# Side-chain substitutions in a minibinder against a bacterial HEAT repeat domain-containing protein

The target is a bacterial HEAT repeat domain-containing protein, possibly represented here by a single domain.

Target sequence: MQPPNPQFPGDLYLWSEIARNFGILIAGIIGLGIAWWRSRAANMQAKAALEQNDLARRDHITELFNRAVGQLGDDKLEVRLGAIYTLRAICEDQEFRSYAAPVVQTLSAYVRNRSSALDGNGMPEDLAVIVEWLHMNVGPEAAEDEE

Starting binder sequence: SNKTLKVTTIYDDDIVEVTVEVDGKPVLRIKEPLEIEVHAFVRDGKVIILIFIFVIEEEEEEAYEAIKDAVEDAEEENPDVIIVIFFEYIPEDQ

Structure prediction before any mutation:
């Protein structure tokens, strides 16, 4: 009865190298799997961050719109002009074109209510800014510069 | 301002008759079965006429076509006149 001798160079050495090579291969596969999984997790986190940024910008624009509408009622002309320019900026932004109709309707109602309350025939600056902008950019008589 | 503006609005039944006069000269006349409100202003040597048409959204195009020729003729005959049209949407039935 001969005990196995771990110093037999052919068989023992070969099996130890095979086991070491499989260990390296398995560790390499696990490492690639972890790297791939971390890459996918990073991509998912980046996508979620972009979606949160988009939602935050939409919330910000809604806040700006509501604030500007409130400022149209301000007693100070400078505040009303700031509101008008804010509403124009929102309406002209391609990303927020869904606000174009509410902006136009809001400004139209403002112009009508102010026009009904005015004495005399001079056009105040707040009305002139709105009317000029709507005439040049929105009305059916929009510019002879069609191209 | 060296211009005298007069806006006359008369309803007979459901027909509005609007005349806008500049220095005693009629520059715009509208006679249509529409509900409208008209205001006129002077700015930078020009006359700005604001026309507010009260319609349901489905009737906007029909209302515009009803006044389009009068508006175009007024602006062609009077280069110092600018006409801006606003649509005020009224609720549908209900």
């Amino acid at each position: 009865m001969q005990p196995p001798n771990p110093q037999f160079p052919g068989d023992l050495y070969l099996w130890s190298e095979i086991a070491r090579n499989f260990g390296i291969l398995i560790a390499g596969i696990i490492g690639l799997g972890i790297a791939w999984w971390r890459s996918r997790a990073a991509n998912m986190q980046a996508k979620a961050a972009l979606e949160q940024n988009d939602l935050a910008r939409r919330d910000h624009i809604t806040e700006l719109f509501n604030r500007a509408v409130g400022q149209l009622g301000d007693d100070k002309l400078e505040v009303r002009l700031g509101a008008i320019y804010t509403l124009r900026a929102i309406c002209e932004d391609q990303e927020f074109r869904s606000y174009a109709a509410p902006v136009v309707q809001t400004l139209s109602a403002y112009v009508r209510n102010r026009s009904s309350a005015l004495d005399g025939n001079g056009m105040p600056e707040d009305l002139a800014v709105i009317v000029e902008w709507l005439h040049m950019n929105v009305g059916p008589e929009a510019a002879e510069d069609e191209e | 301002s060296n211009k005298t503006l007069k806006v006359t609005t008369i309803y007979d039944d459901d027909i509005v008759e609007v005349t806008v006069e500049v220095d005693g000269k009629p520059v715009l006349r509208i006679k249509e079965p529409l509900e409208i409100e008209v205001h006129a202003f002077v700015r930078d040597g020009k006359v700005i006429i604001l026309i507010f048409i009260f319609v349901i959204e489905e009737e906007e195009e029909e209302a515009y076509e009803a006044i389009k020729d009068a508006v175009e003729d007024a602006e062609e005959e009077n280069p110092d006149v600018i006409i801006v049209i606003f649509f005020e949407y009224i609720p549908e039935d209900q």

All structures are computer models, and the effects on binding are estimated from them without any experimental test.

Trial 1. R43→D + V71→I + E77→N + F86→I is computed to be strongly unfavorable, so the starting binder remains the best design so far. On binder strand 4, R43 forms a salt bridge with target E125, hydrogen-bonds to the M123 backbone and packs against M123 and A128. Aspartate keeps only the M123 packing. On strand 6, I86 retains target L134 but loses S108, while the new helix residues make no steady contact. An acid near E125 is a plausible liability, though no substitution is isolated.

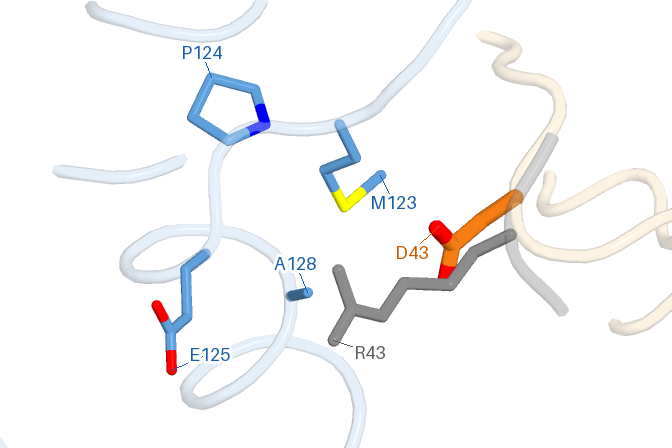
R43→D beside target M123, P124, E125 and A128, with the old side chain in gray, the new one in orange and target residues in blue. In every panel, a dashed line is a polar contact in that particular model; the description keeps to bonds found in a majority of the models.

Trial 2. E88→D leaves the modelled interaction essentially unchanged and is not kept. Glutamate on binder strand 6 hydrogen-bonds to target S108 and both packs against and forms a salt bridge with R112. Aspartate, one methylene shorter, retains just the salt bridge, which suggests that charge matters more here than reach.

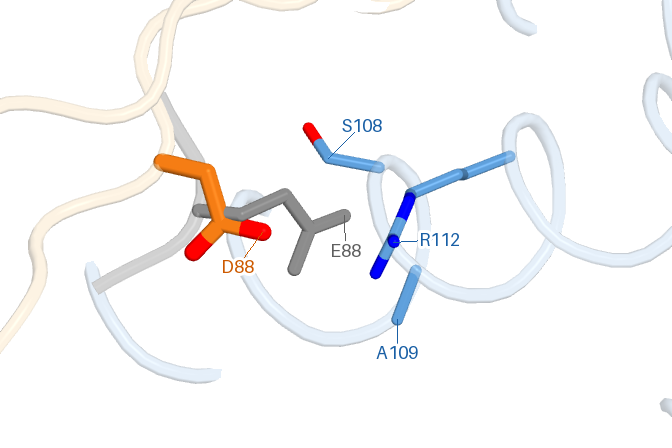
E88→D with target S108, A109 and R112.

Trial 3. With H39→L, the modelled interaction gets much weaker, and histidine stays. Either side chain on binder strand 4 packs against target S115, but nearby binder E37 loses its packing on R112 and its hydrogen bond to S116. A flat ring may sit against this polar stretch of helix better than a branched aliphatic group does.

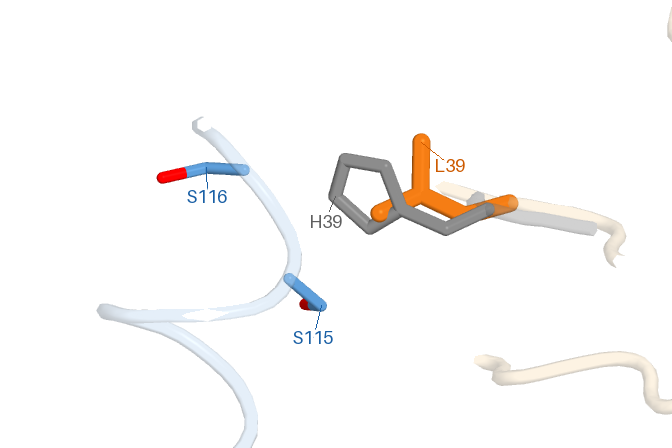
H39→L with target S115 and S116.

Trial 4. D13→G + R43→Y + F86→I + Y89→F is computed to be highly unfavorable and is discarded. Binder Y43 still covers target M123 and A128, but lacks arginine's salt bridge and backbone hydrogen bond. I86 gives up target S108, F89 only grazes Q105, and loop position 13 stays off the interface. As in trial 1, binder E37 loses its polar links to target R112 and S116, and binder L50 leaves M123. The penalty cannot be assigned to one substitution.

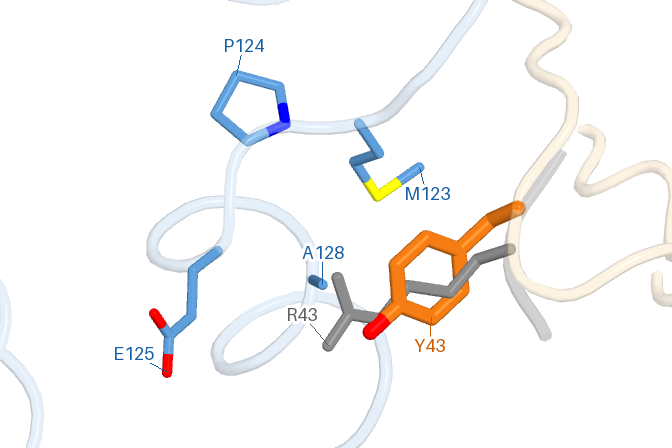
R43→Y with target M123, P124, E125 and A128.

Trial 5. F54→W is computed to be neutral and is not adopted. On binder strand 5, both rings pack against target R112, whose flat, charged end generally suits aromatic partners. The larger indole finds no additional partner, and the salt bridge from binder E37 to R112 disappears at no evident net cost.

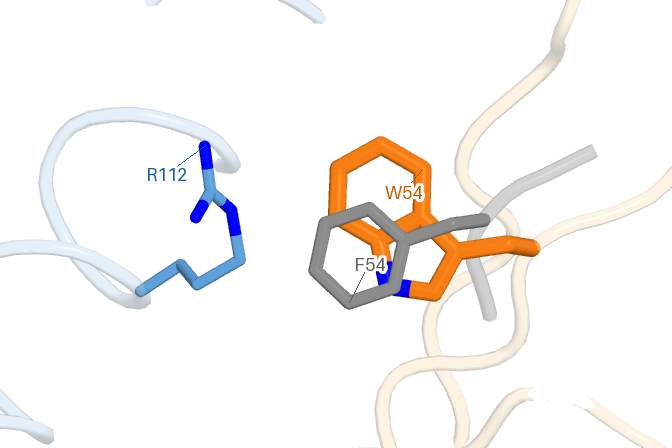
F54→W with target R112.

Trial 6. After I82→L, the modelled interaction is about as strong as before, and isoleucine is retained. Both isomers pack against target H135 from binder strand 6, so this contact appears indifferent to where the side chain branches.

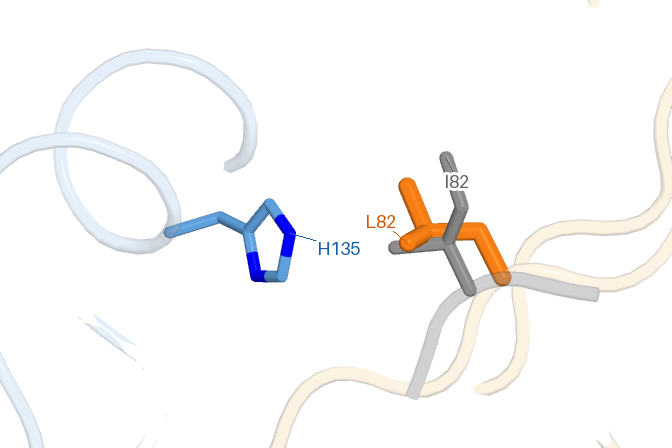
I82→L with target H135.

Trial 7. F86→I alone is computed to be favorable, and it is carried forward in the new best design so far. Phenylalanine on binder strand 6 touches target S108 and L134, whereas isoleucine touches only L134. Packing also loosens between binder I82 and target H135, and between binder Y89 and target Q105. The contacts therefore do not explain the gain, although a compact, β-branched residue may fit more easily and suits a strand. The losses in trials 1 and 4 probably arose from its companion substitutions or their combination with it.

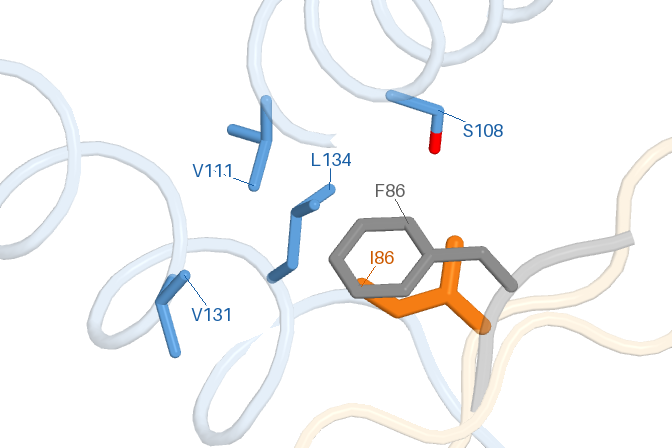
F86→I with target S108, V111, V131 and L134.

Trial 8. V84→L makes the modelled interaction much weaker and is dropped. Valine on binder strand 6 packs against both V131 and H135 of a target helix. Leucine keeps H135 but loses V131, despite being larger. The site appears to select for valine's shape, beyond hydrophobicity alone.

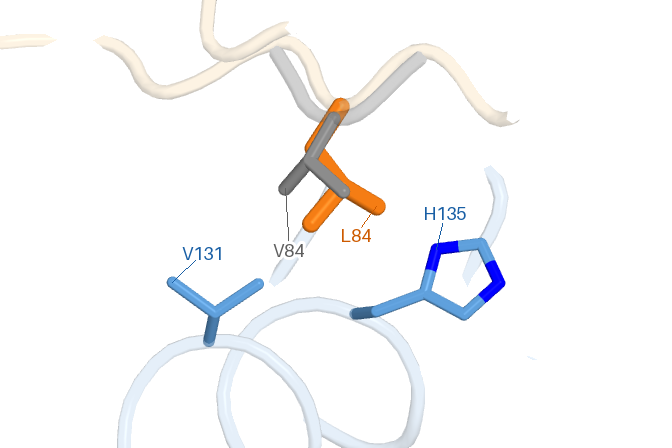
V84→L with target V131 and H135.

Trial 9. With V18→I + I36→M + Y64→W + I85→P, the modelled interaction gets stronger, and all four substitutions join I86 in the best design so far. On the binder helix, W64 extends tyrosine's contact with target P140 to include E141. On strand 6, P85 packs against the same pair, which isoleucine only brushed. Strand positions 18 and 36 make no steady target contact. Across the interface, binder F41 and the V42 backbone newly engage target G120. Better coverage of the P140 loop by two rings is a reasonable explanation, but the credit belongs to the set.

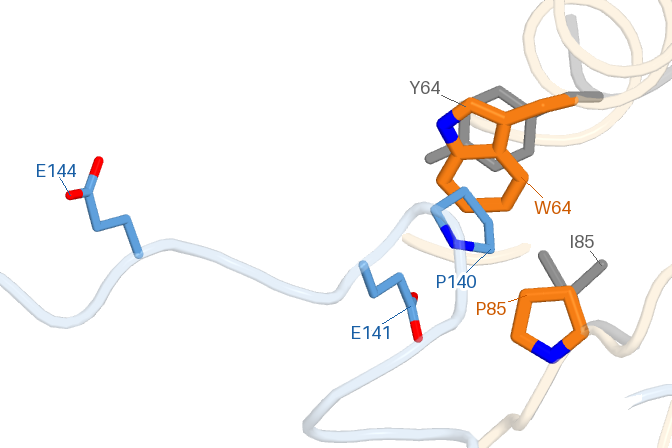
Y64→W and I85→P with target P140, E141 and E144.

Trial 10. E61→R is computed to be markedly unfavorable and is not kept. Neither residue at this position in the binder helix steadily touches the target, so direct contacts offer no explanation. Elsewhere, binder V42 loses its backbone hydrogen bond to target M123, binder L50 loses its packing on M123, and binder E65 approaches the like-charged target E144. The charge reversal may act indirectly, through how the binder sits.

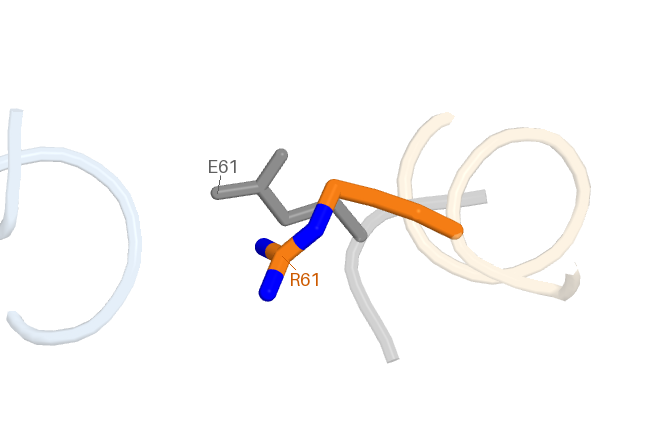
E61→R, with no target residue close enough to be drawn.

Trial 11. The modelled interaction becomes far weaker with F54→Y + W64→I + V71→N + I82→S, and the best design so far stands. Binder Y54 scarcely reaches target R112, and I64 holds P140 but not E141. N71 and S82 lose their predecessors' faint contacts with target E141 and H135, respectively. Thinner packing at several sites may add up, although the individual shares are unknown.

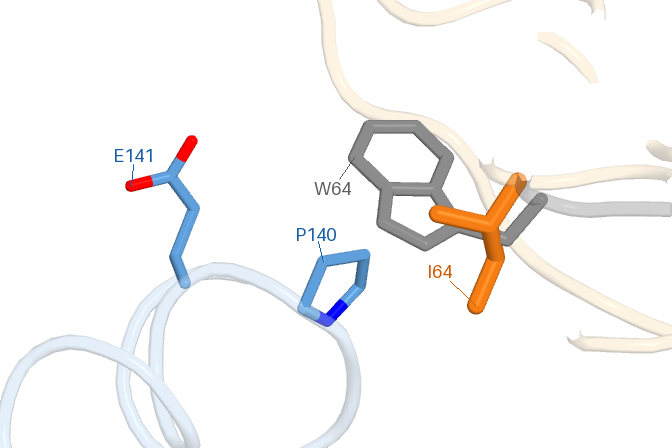
W64→I with target P140 and E141.

Trial 12. E75→V + V84→A + P85→S + E88→P is computed to be strongly unfavorable and is set aside. The binder adopts a different pose: A84 meets target L134 instead of V131 and H135, S85 leaves P140 and E141, and P88 lies against V104 instead of S108 and R112. On the binder helix, V75 removes a like-charge approach to target E141, but any benefit is masked. Remodelling so much of strand 6 probably removes what holds it in place.

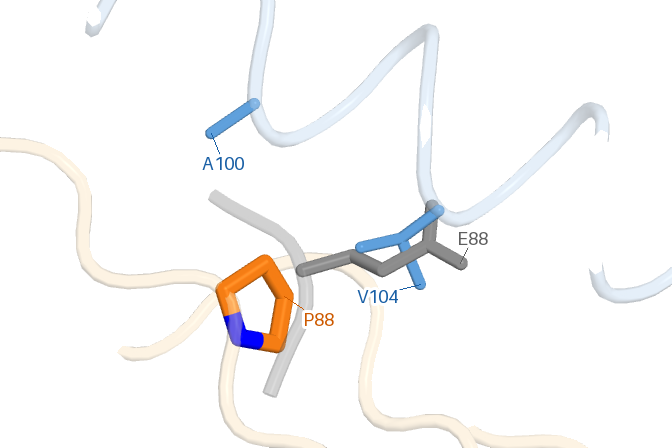
E88→P with target A100 and V104, the old binder laid onto the new pose.

Trial 13. H39→F + V42→N + R43→H + V71→I has no clear effect on the modelled interaction and is not adopted. Binder F39 packs against target S115 and S116 as histidine does, consistent with a preference for a ring. N42 keeps the backbone hydrogen bond to target G120 but loses that to M123. H43 retains only packing on M123, and I71 still skims E141. In this combination, the salt bridge to target E125 appears dispensable, as does the hydrogen bond from binder E37 to S116.

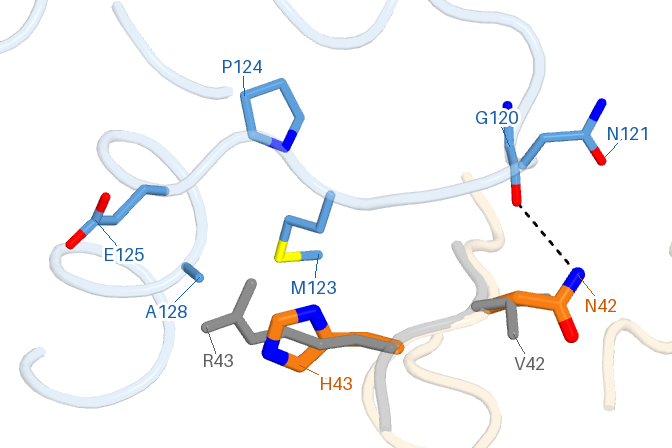
V42→N and R43→H with target G120, N121, M123, P124, E125 and A128.

Trial 14. I82→T is computed to make little difference, and isoleucine stays. Binder position 82 by now only grazes target H135, and threonine does likewise. Such a marginal contact seems to tolerate a smaller, more polar side chain.

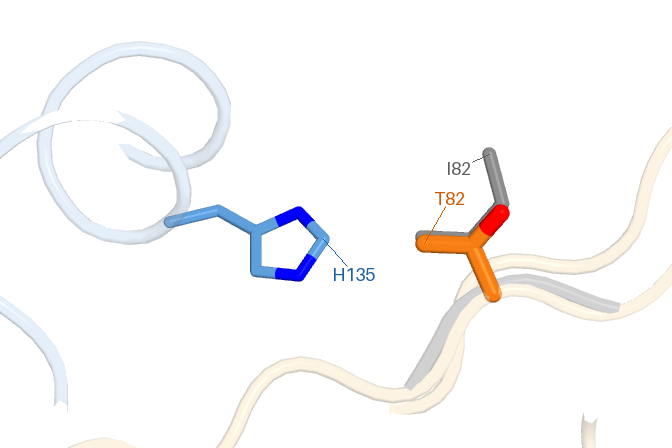
I82→T with target H135.

Trial 15. L50→G + W64→F + E75→D + E88→R is computed to be very unfavorable and is discarded. The model yields no reliable pose, so new contacts cannot be described. Glycine removes the binder strand 5 side chain that packed against target M123 and V131, and R88 puts a positive charge where glutamate paired with target R112. Either could be disruptive, but neither is separated from the helix substitutions.

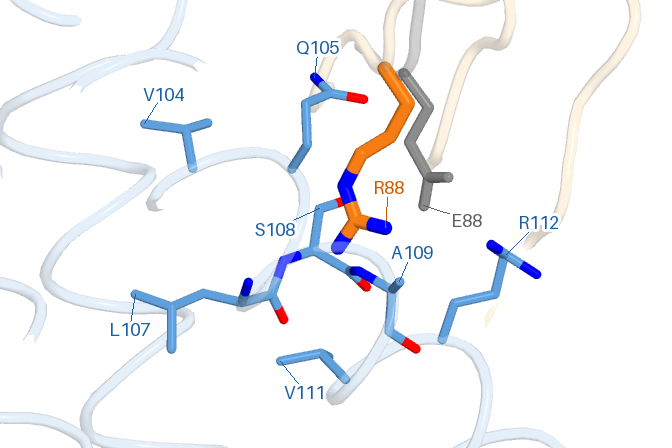
E88→R, laid onto the earlier design's pose, with target V104, Q105, L107, S108, A109, V111 and R112.

Trial 16. K3→M leaves the modelled interaction at about the same strength and is not kept. Lysine in this binder loop makes only glancing contact with target N121, and methionine has no steady partner. The backbone of binder V42 exchanges target G120 for N121, suggesting that the target loop can pair in more than one way.

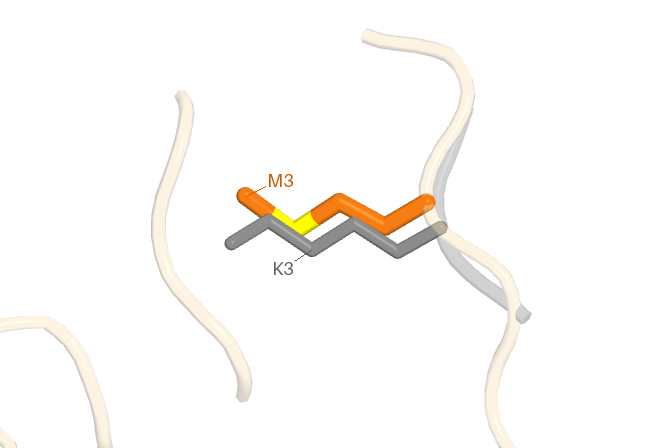
K3→M, with no target residue close enough to be drawn.

Trial 17. Under K3→T + F41→W + V84→M + Y89→H, the modelled interaction gets much weaker, and the set is dropped. On binder strand 4, W41 keeps target S115 and M123 but trades L118 and G120 for V111, L127 and V131, while binder L50 loses M123. M84 preserves valine's partners, T3 still brushes target N121, and H89 loses the backbone hydrogen bond to Q105. The bulky indole may disturb its neighbors' packing, though it is not tested alone.

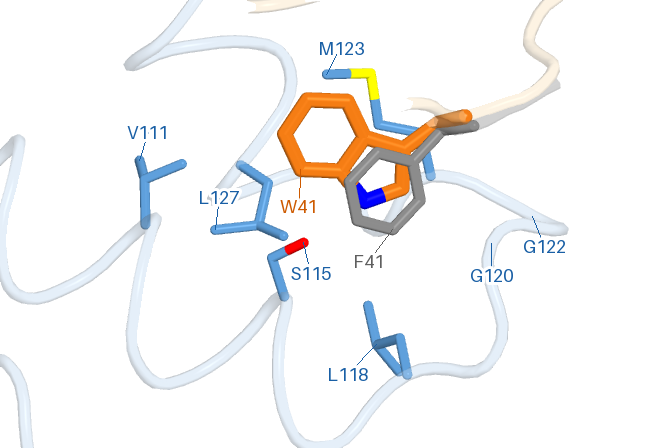
F41→W with target V111, S115, L118, G120, G122, M123 and L127.

Trial 18. H39→Y + V42→N + R43→Y + I82→T is computed to be roughly neutral and is not carried forward. Binder Y39 maintains ring packing on target S115 and S116, the N42 backbone bonds to N121 and M123, and T82 grazes H135. Y43 covers target M123 and A128 without a salt bridge, just as in trial 4, so that trial's loss is hard to blame on tyrosine alone.

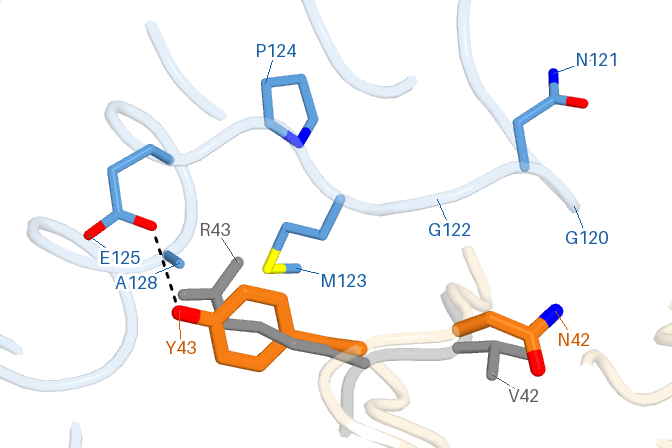
R43→Y and V42→N with target G120, N121, G122, M123, P124, E125 and A128.

The best design overall comes from trial 9 and carries V18→I + I36→M + Y64→W + I85→P + F86→I. Its interface is modelled with confidence, and its predicted interaction is much stronger than that of the starting binder.

Final binder sequence: SNKTLKVTTIYDDDIVEITVEVDGKPVLRIKEPLEMEVHAFVRDGKVIILIFIFVIEEEEEEAWEAIKDAVEDAEEENPDVIIVPIFEYIPEDQ

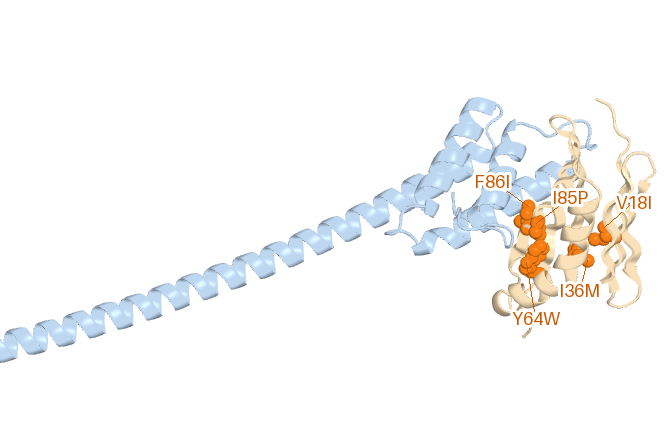
The final complex, with the target in pale blue, the binder in pale orange and side chains that differ from the start as orange spheres.

Against this target, the predictions favor closely fitted hydrophobic side chains on the binder's sheet. Binder F41, I48 and L50 gather around target M123, F52 meets V111 and R112, V84 meets V131 and H135, and I86 meets L134. The clearest single-substitution evidence favors valine over leucine at 84 and isoleucine over phenylalanine at 86. Packing between binder L50 and target M123 looks worth protecting, since its loss repeatedly accompanies a much weaker modelled interaction.

Around this core, the predictions favor a ring at binder position 39 against target S115 and S116, and, as part of a set, W64 and P85 against the P140 loop. Target R112 is well served by an acid at binder position 88 and by phenylalanine or tryptophan at 54. Backbone hydrogen bonds join binder position 42 to the target loop from G120 to M123, and binder F87 and Y89 to target Q105. Binder positions 3 and 82 allow some variation, and histidine or tyrosine at 43 is tolerated in combinations that include N42.

The predictions disfavor leucine at binder position 39 or 84, and arginine at 61 despite its lack of target contact. Aspartate at 43, tryptophan at 41, glycine at 50, and proline or arginine at 88 also merit caution, although each is seen only alongside other substitutions.